Client: The target is a DUF1036 domain-containing protein from Hyphomicrobiales.

Target sequence: MKQAITPATIGLGLFLASALPASADFRLCNNTASRTSISLAYTDGEIWVSEGWWNLKPGACETLVRGPLAAEFYYVYAMDERGGEWKGKAFMCTRDREFRILGREDCYVRGFDRTGFFEVDTGKEAKNWTVQLTDPAPQKPTP

Starting minibinder: RRVRFPPDEMIVIMFPGDPDLVVATAAELAEFGREQAGDEIRDAQDAIRAVRRDADLRRRLLDRFGRSR

Modelled complex:
Amino acid sequence: MKQAITPATIGLGLFLASALPASADFRLCNNTASRTSISLAYTDGEIWVSEGWWNLKPGACETLVRGPLAAEFYYVYAMDERGGEWKGKAFMCTRDREFRILGREDCYVRGFDRTGFFEVDTGKEAKNWTVQLTDPAPQKPTP
Amino acid sequence: RRVRFPPDEMIVIMFPGDPDLVVATAAELAEFGREQAGDEIRDAQDAIRAVRRDADLRRRLLDRFGRSR
């Protein structure tokens, strides 16, 4: 189960109005024509975590991490129902079922897949991030 | 009416089968779209839609804002 942390902890903030937490979320939108499944990975510097699956219909969006972002780098992998993949070169452990896996070493020995994720450098800045998954390269126009 | 991104929101565009990704602010994407397609590109969402339909624009976008990780 994915947990969302709202930045709206306003209640005692009269003296801290200028110090309210920024709502800097990490979001992903399925901007394709297919259902997609997404995995997320990150580290706090000591422990790597990879999590899946967020399943999105065409056009749907999800907040993967509610701000403020604790990690500088977030890693994303996605696949669609037609065998397409959005993958990068940062390898993490995954599996077909829903998962939350600690560590990224020895994936095969532990019974997992070894899957390449894209690296997104957020700089830990108080900004909103939106990942757009897009369709394969466009085909020639057909009049 | 479509959802507008704040101008400083960071937009990442991922393309399947390609390790390159685009990273730009919403403002940068909107400016790119107006520059390259002109007419009715008013915001980042218009630009993203145009790039989805046009391989040449996609190539130019990757040249401008592409990152290989």
């Amino acid at each position: 189960m994915k947990q969302a942390i709202t930045p709206a902890t306003i209640g005692l903030g009269l003296f801290l109005a200028s110090a309210l937490p920024a709502s800097a979320d990490f979001r992903l939108c399925n901007n394709t024509a297919s259902r997609t499944s997404i995995s997320l990975a990150y580290t706090d510097g000591e422990i790597w975590v990879s999590e899946g699956w967020w399943n999105l219909k065409p056009g749907a969006c999800e907040t993967l991490v509610r701000g403020p972002l604790a990690a500088e780098f977030y890693y994303v992998y996605a696949m669609d129902e037609r065998g397409g993949e959005w993958k990068g070169k940062a390898f993490m452990c995954t599996r077909d079922r829903e998962f939350r896996i600690l560590g990224r070493e020895d994936c095969y020995v532990r019974g997992f897949d070894r899957t390449g994720f894209f690296e997104v450098d957020t700089g830990k800045e108080a900004k909103n991030w939106t990942v757009q998954l897009t369709d394969p390269a466009p085909q020639k126009p057909t009049p | 009416r479509r959802v507008r991104f704040p101008p400083d929101e960071m937009i990442v565009i991922m393309f399947p089968g390609d390790p390159d990704l685009v990273v730009a602010t919403a403002a940068e994407l909107a400016e790119f779209g107006r520059e390259q397609a002109g007419d009715e590109i008013r915001d980042a969402q218009d630009a993203i839609r145009a790039v989805r339909r046009d391989a040449d624009l996609r190539r130019r976008l990757l040249d401008r804002f592409g990152r290989s990780r």

Consultant: Every structure and every effect on binding discussed here comes from computation rather than experiment.

Client: For the first round, label the binder variant p.Phe5Tyr as gain, loss or neutral for binding.

Consultant: A predicted gain. Binder Phe5, in a loop, rests against target Thr130. Tyrosine keeps that contact and adds a hydroxyl, and its new hydrogen bond to target Gln132 plausibly explains the benefit. Elsewhere, binder Arg69 gains a salt bridge to target Glu119. This variant becomes the parent, the design that further swaps build on.

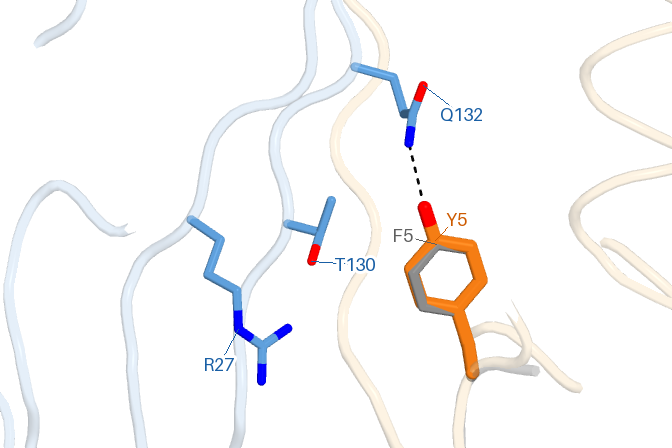
The p.Phe5Tyr swap, with the old side chain gray, the new one orange, and target Arg27, Thr130 and Gln132 blue. The close-ups each come from a single predicted structure, whose polar contacts are dashed; the text goes by what most predictions agree on, which may be fewer bonds.

Client: If p.Glu9Thr/p.Ala55Leu were made, would binding suffer?

Consultant: No, it is predicted to improve. In the binder's first strand, Thr9 still touches target Asn128 but gives up glutamate's salt bridge to Arg27 and hydrogen bond to Thr130. In the third helix, binder Leu55 reaches target Ala137, where alanine has no lasting contact. Binder Arg52 loses a hydrogen bond to target Asn31. The added nonpolar contact may outweigh these losses, but neither swap can be credited alone. Both carry forward.

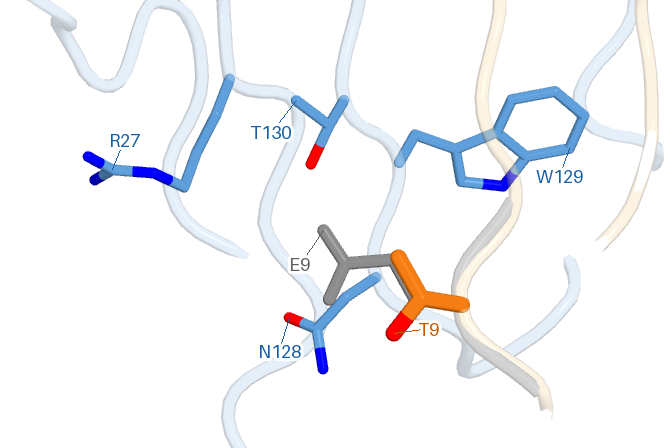
The p.Glu9Thr swap beside target Arg27, Asn128, Trp129 and Thr130.

Client: What happens to affinity with p.Ile13Arg/p.Phe15Ser?

Consultant: Predicted affinity falls sharply. In the parent, Ile13 on the first strand grazes target Gln132 and Thr134, and loop residue Phe15 leans on that same threonine. The variant has no reliable placement on the target, so there are no new contacts to read. Replacing two hydrophobic side chains with polar ones may undermine this stretch of the binder.

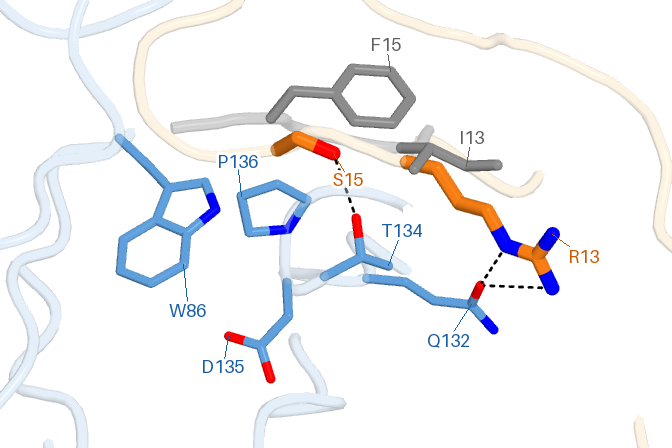
The p.Ile13Arg/p.Phe15Ser swaps near target Trp86, Gln132 and Thr134.

Client: I need a binder at least as good as the parent. Does p.Arg52Leu clear that bar?

Consultant: No, its predicted binding falls short. Binder Arg52, on the second helix, lies against target Asn31 and Thr32 and forms a salt bridge with Asp135. Leucine trades these for contact with target Thr134, while binder Ile11 settles against target Thr130. Losing the charge pair is the likely cost.

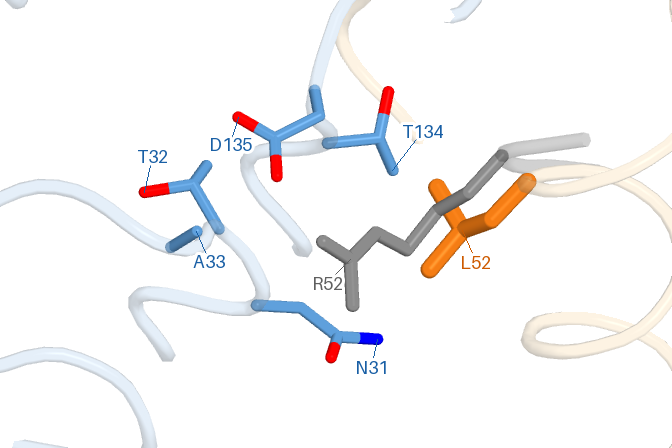
The p.Arg52Leu swap among target Asn31, Thr32, Thr134 and Asp135.

Client: Is p.Val12Ser/p.Arg53Trp a gain, a loss or neutral?

Consultant: A predicted loss. Binder Val12, in the first strand, nestles against target Val120, Trp129 and Val131. Serine keeps the backbone hydrogen bonds to target Thr130 and Gln132, but packs only against Val131. Binder Met14 and Leu21 also lose target Val131 and Phe118 respectively, though binder Ile13 gains Gln132. On the second helix, binder Arg53 only brushes target Pro138, and tryptophan finds no stable partner. Thinner hydrophobic packing seems the likelier cause, but the swaps are not separated.

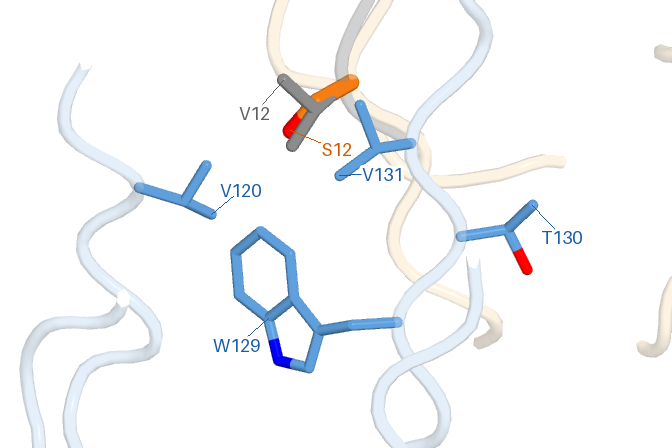
The p.Val12Ser swap facing target Val120, Trp129 and Val131.

Client: Would binding suffer with p.Thr9Ser/p.Leu21Ala?

Consultant: Yes, it is predicted to suffer badly. Binder Ser9 retains little of threonine's contact with target Asn128. In the second strand, binder Ala21 still touches target Phe118, as leucine does, but offers the ring much less nonpolar surface. Binder Arg52 also stops packing against target Asn31. Either shortened side chain could contribute.

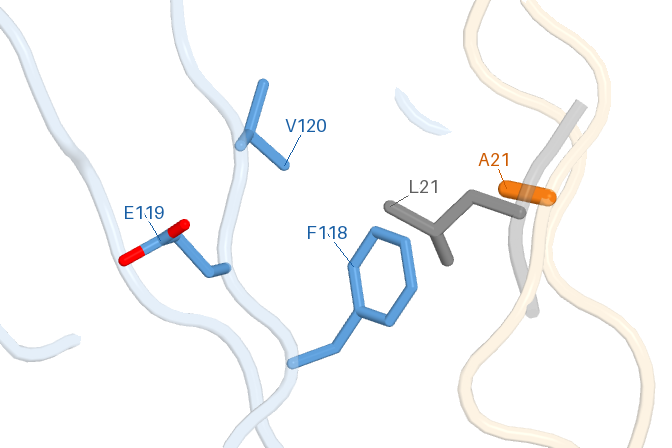
The p.Leu21Ala swap near target Phe118, Glu119 and Val120.

Client: What does p.Leu21Glu do to affinity?

Consultant: Modelled affinity drops steeply. Binder Leu21 covers target Phe118, whereas the glutamate variant yields no trustworthy bound arrangement. A carboxylate is presumably a poor partner for that aromatic surface, especially with target Glu119 nearby.

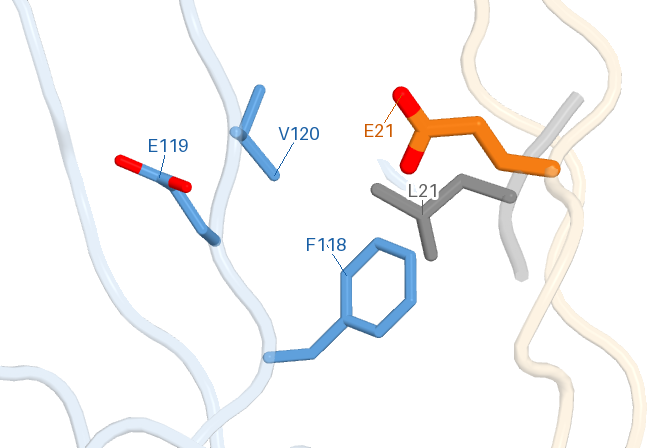
The p.Leu21Glu swap near target Phe118, Glu119 and Val120.

Client: Does p.Arg52Phe at least match the parent?

Consultant: No, it is expected to bind less well. Binder Phe52 lies against target Thr134 and Asp135, but lacks arginine's salt bridge and its contacts with target Asn31 and Thr32. Binder Ile11 again picks up target Thr130. With leucine and phenylalanine both falling short, hydrophobic bulk appears to be no substitute for a long, positive side chain here.

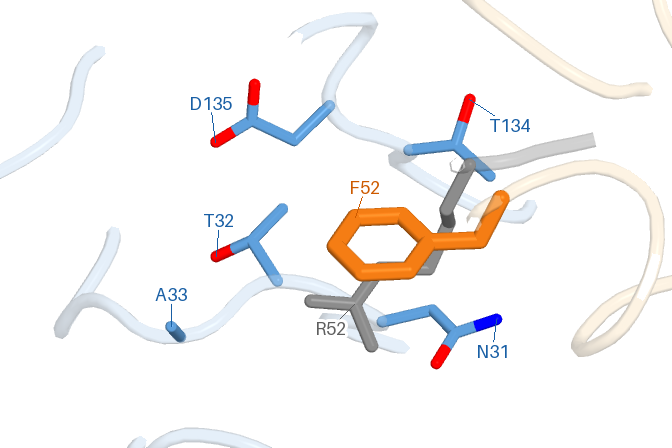
The p.Arg52Phe swap among target Asn31, Thr32, Thr134 and Asp135.

Client: How would you label p.Pro16Val: gain, loss or neutral?

Consultant: A large predicted loss. Binder Pro16, in the loop after the first strand, fits against target Trp86, Asp135 and Pro136. With valine, the complex is too uncertain to describe. Proline restricts the backbone and sits well on aromatic rings, so it may both shape the loop and supply a snug contact.

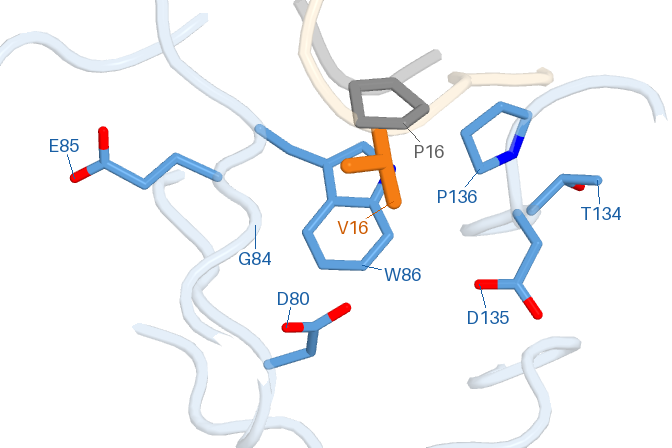
The p.Pro16Val swap beside target Trp86, Asp135 and Pro136.

Client: If p.Ile11Thr were made, would binding be hurt?

Consultant: Yes, severely, by prediction. Binder Ile11, in the first strand, only skims target Thr130 and Gln132. Threonine makes a backbone hydrogen bond with Gln132, but the binder now sits differently on the target. Such light original contacts don't explain the drop; isoleucine may be supporting the binder's own fold.

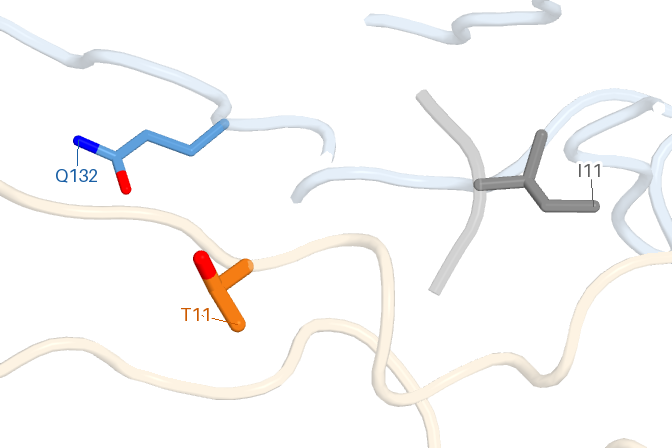
The p.Ile11Thr swap near target Gln132, with the old binder overlaid on the new pose.

Client: What happens to affinity when p.Arg67Pro is introduced?

Consultant: Computed affinity falls. Binder Arg67, in the third strand, has only a glancing contact with target Asp121, and proline has none that persists. Binder Met14 also loses its packing against target Trp86. Proline lacks a backbone amide hydrogen and tends to disrupt strands, so the harm may be indirect.

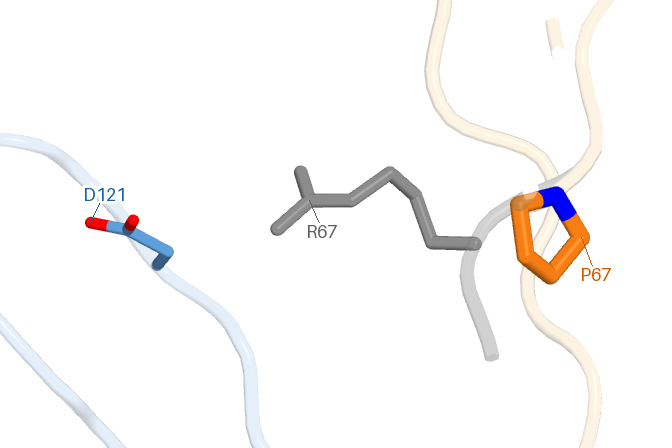
The p.Arg67Pro swap near target Asp121.

Client: Is p.Met14Ala at least as good as the parent?

Consultant: Yes, and it surpasses it in predicted binding. Binder Met14, in the first strand, touches target Val76, Trp86, Phe118, Val131 and Leu133. Alanine packs only against Phe118, yet keeps backbone hydrogen bonds to target Trp86, Gln132 and Thr134. The contacts alone don't explain the gain; perhaps a small side chain lets the strand seat with less strain. Ala14 joins the parent.

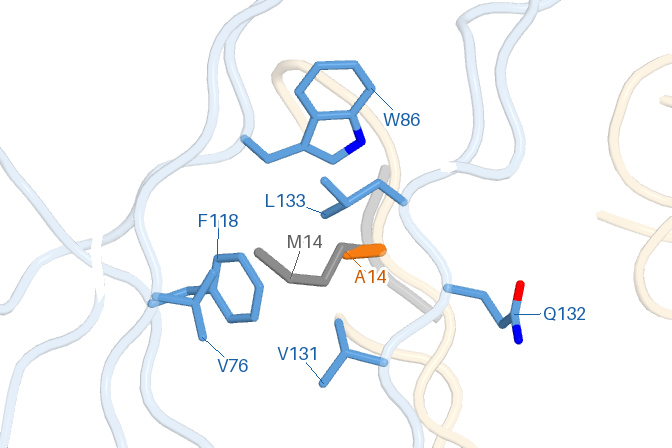
The p.Met14Ala swap among target Val76, Trp86, Phe118, Val131 and Leu133.

Client: Gain, loss or neutral for p.Ile11Val/p.Val12Ala?

Consultant: A modelled loss. Binder Val11 now rests on target Thr130, and binder Ala12 keeps valine's backbone bonds and its contacts with target Trp129 and Val131. Farther off, binder Ile48 loses a backbone hydrogen bond to target Asn31, and binder Arg52 loses touch with target Thr32. Alanine probably fills the hydrophobic patch less fully, though trimming position 11 could matter too.

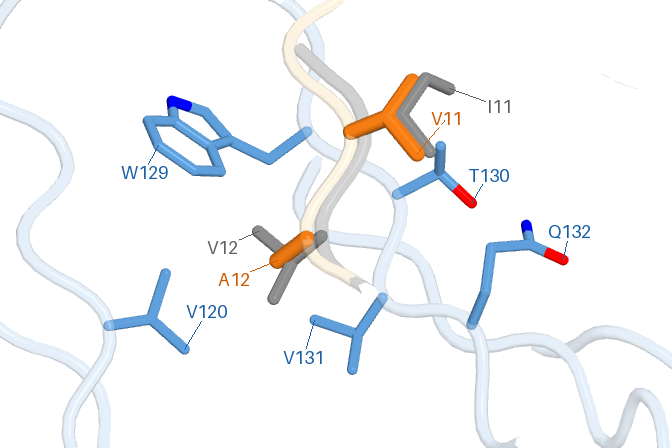
The p.Ile11Val/p.Val12Ala swaps along target Trp129, Thr130, Val131 and Gln132.

Client: Would p.Ala14Gln make binding suffer?

Consultant: Yes, predicted binding is far weaker. Binder Gln14 adds packing against target Trp86 and a hydrogen bond to the Lys87 backbone, but loses alanine's backbone pairing with target Thr134. The backbone bonds from binder Gly17 to target Glu85 and from binder Ile48 to target Asn31 also disappear. The longer side chain seems to win its contacts at the expense of backbone fit.

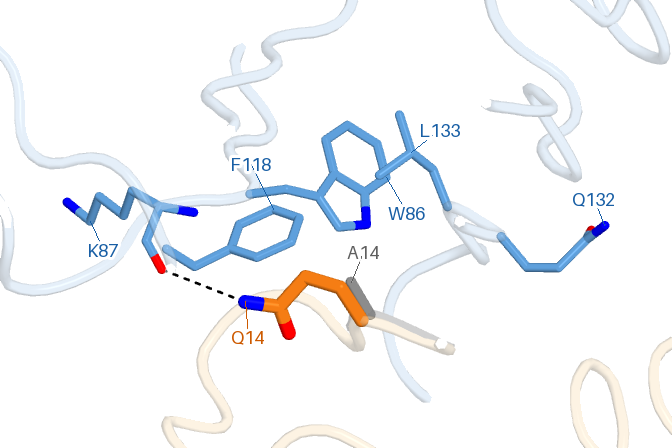
The p.Ala14Gln swap beside target Trp86, Lys87 and Phe118.

Client: How does affinity respond to p.Tyr5Phe/p.Met10Ile?

Consultant: It is predicted to fall. Binder Phe5 stays on target Thr130 but cannot make tyrosine's hydrogen bond to Gln132. In the first strand, binder Ile10 preserves methionine's contacts with target Lys127 and Trp129 and its backbone bonds to Asn128 and Thr130. Binder Ile11 gains contact with target Thr130. Blaming the missing hydroxyl agrees with the first round, although a cost from Ile10 cannot be excluded.

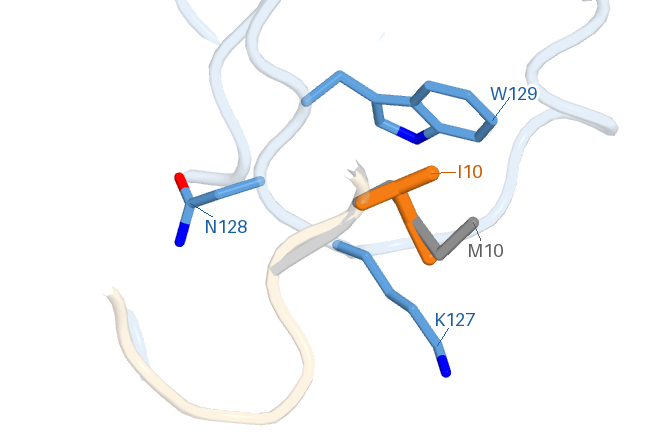
The p.Met10Ile swap against target Lys127, Asn128 and Trp129.

Client: With the parent as the bar, does p.Ala14Trp clear it?

Consultant: No, its computed binding falls far short. Binder Trp14 spreads over target Trp86 and Lys87 as well as Phe118, and keeps the backbone pairing with Gln132 and Thr134. Binder Ile13, Pro16 and Arg52 even gain contacts. Yet, as with glutamine, binder Gly17 and Ile48 lose their bonds to target Glu85 and Asn31. The bulky ring may shift the surrounding interface, so added contacts need not mean a better fit.

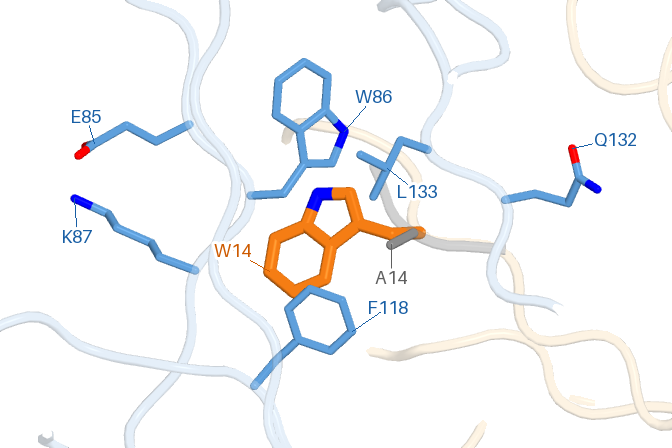
The p.Ala14Trp swap beside target Glu85, Trp86, Lys87 and Phe118.

Client: Label p.Leu21Phe as gain, loss or neutral.

Consultant: Neutral, by prediction. Binder Phe21 only grazes target Phe118 and Glu119, where leucine packs against Phe118. Meanwhile binder Ile13 and Pro16 gain contacts with target Thr134 and Gly84 respectively, which may compensate. Another large hydrophobic residue seems tolerable here, but the parent keeps leucine.

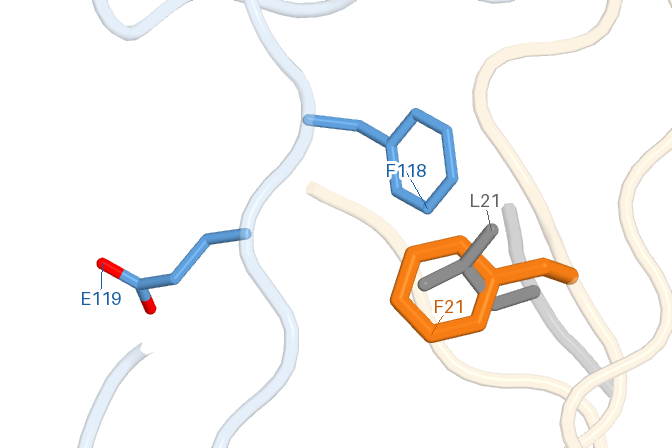
The p.Leu21Phe swap near target Phe118 and Glu119.

Client: If p.Asp8Glu/p.Ala14Glu were made, would binding suffer?

Consultant: Yes, it is expected to suffer greatly. Binder loop position 8 hardly reaches target Lys127 with either residue. Binder Glu14 adds packing against target Trp86 but loses alanine's backbone bonds to Trp86 and Thr134. Binder Gly17 again lets go of target Glu85, though binder Val12 gains target Val120. A charge in this largely hydrophobic spot is the likelier culprit, but the round doesn't isolate it.

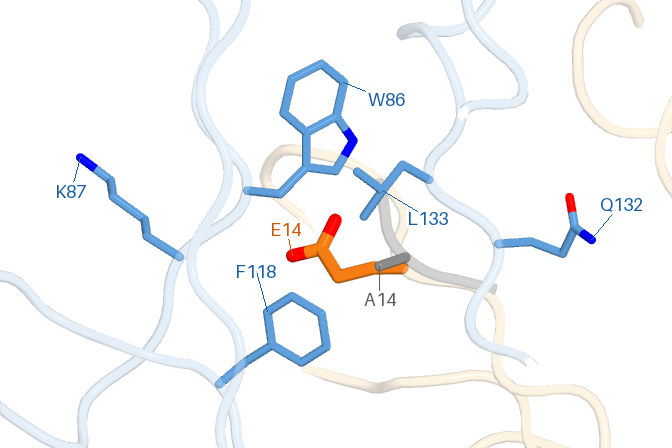
The p.Ala14Glu swap beside target Trp86, Lys87 and Phe118.

Client: Which design comes out best overall?

Consultant: The one carrying p.Phe5Tyr/p.Glu9Thr/p.Met14Ala/p.Ala55Leu. It is predicted to bind far better than the start, and its interface is modelled with confidence.

Final sequence: RRVRYPPDTMIVIAFPGDPDLVVATAAELAEFGREQAGDEIRDAQDAIRAVRRDLDLRRRLLDRFGRSR

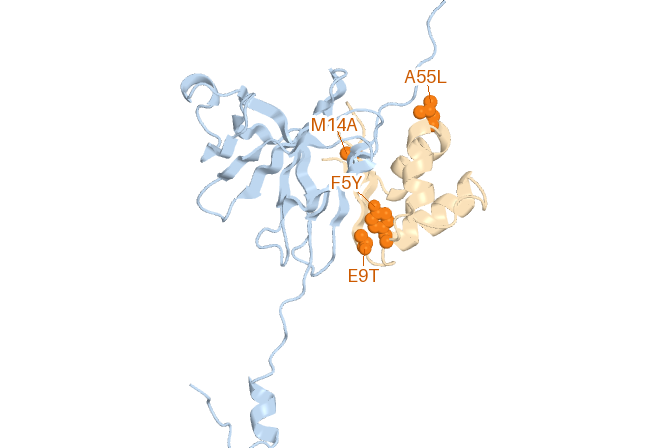
The whole final complex, with the target pale blue, the binder pale orange, and side chains that differ from the start as orange spheres.

Client: So what does this target want from a binder?

Consultant: The predictions favor a binder strand whose positions 10, 12 and 14 pair backbone to backbone with target Asn128, Thr130, Gln132 and Thr134. Hydrophobic side chains support that pairing: binder Met10, Val12 and Val23 around target Trp129, and leucine or phenylalanine at binder position 21 near target Phe118. At binder position 14, alanine does best and flexible methionine comes next, both leaving binder Gly17 bonded to target Glu85. Binder Pro16 is favored against target Trp86.

Around that core, they favor binder Tyr5 for its hydrogen bond to target Gln132 and binder Arg52 for its salt bridge to target Asp135. Binder Thr9 and Leu55 are supported only as a pair.

On the binder, they argue against glutamine, tryptophan and probably glutamate at 14, a negative charge at 21, hydrophobic replacements at 52, threonine at 11, valine at 16 and proline at 67. From paired swaps, and so less certainly, they also discourage shrinking 12 or 21 and making 13 and 15 polar. Above all, they disfavor new side-chain contacts that come at the cost of backbone hydrogen bonds.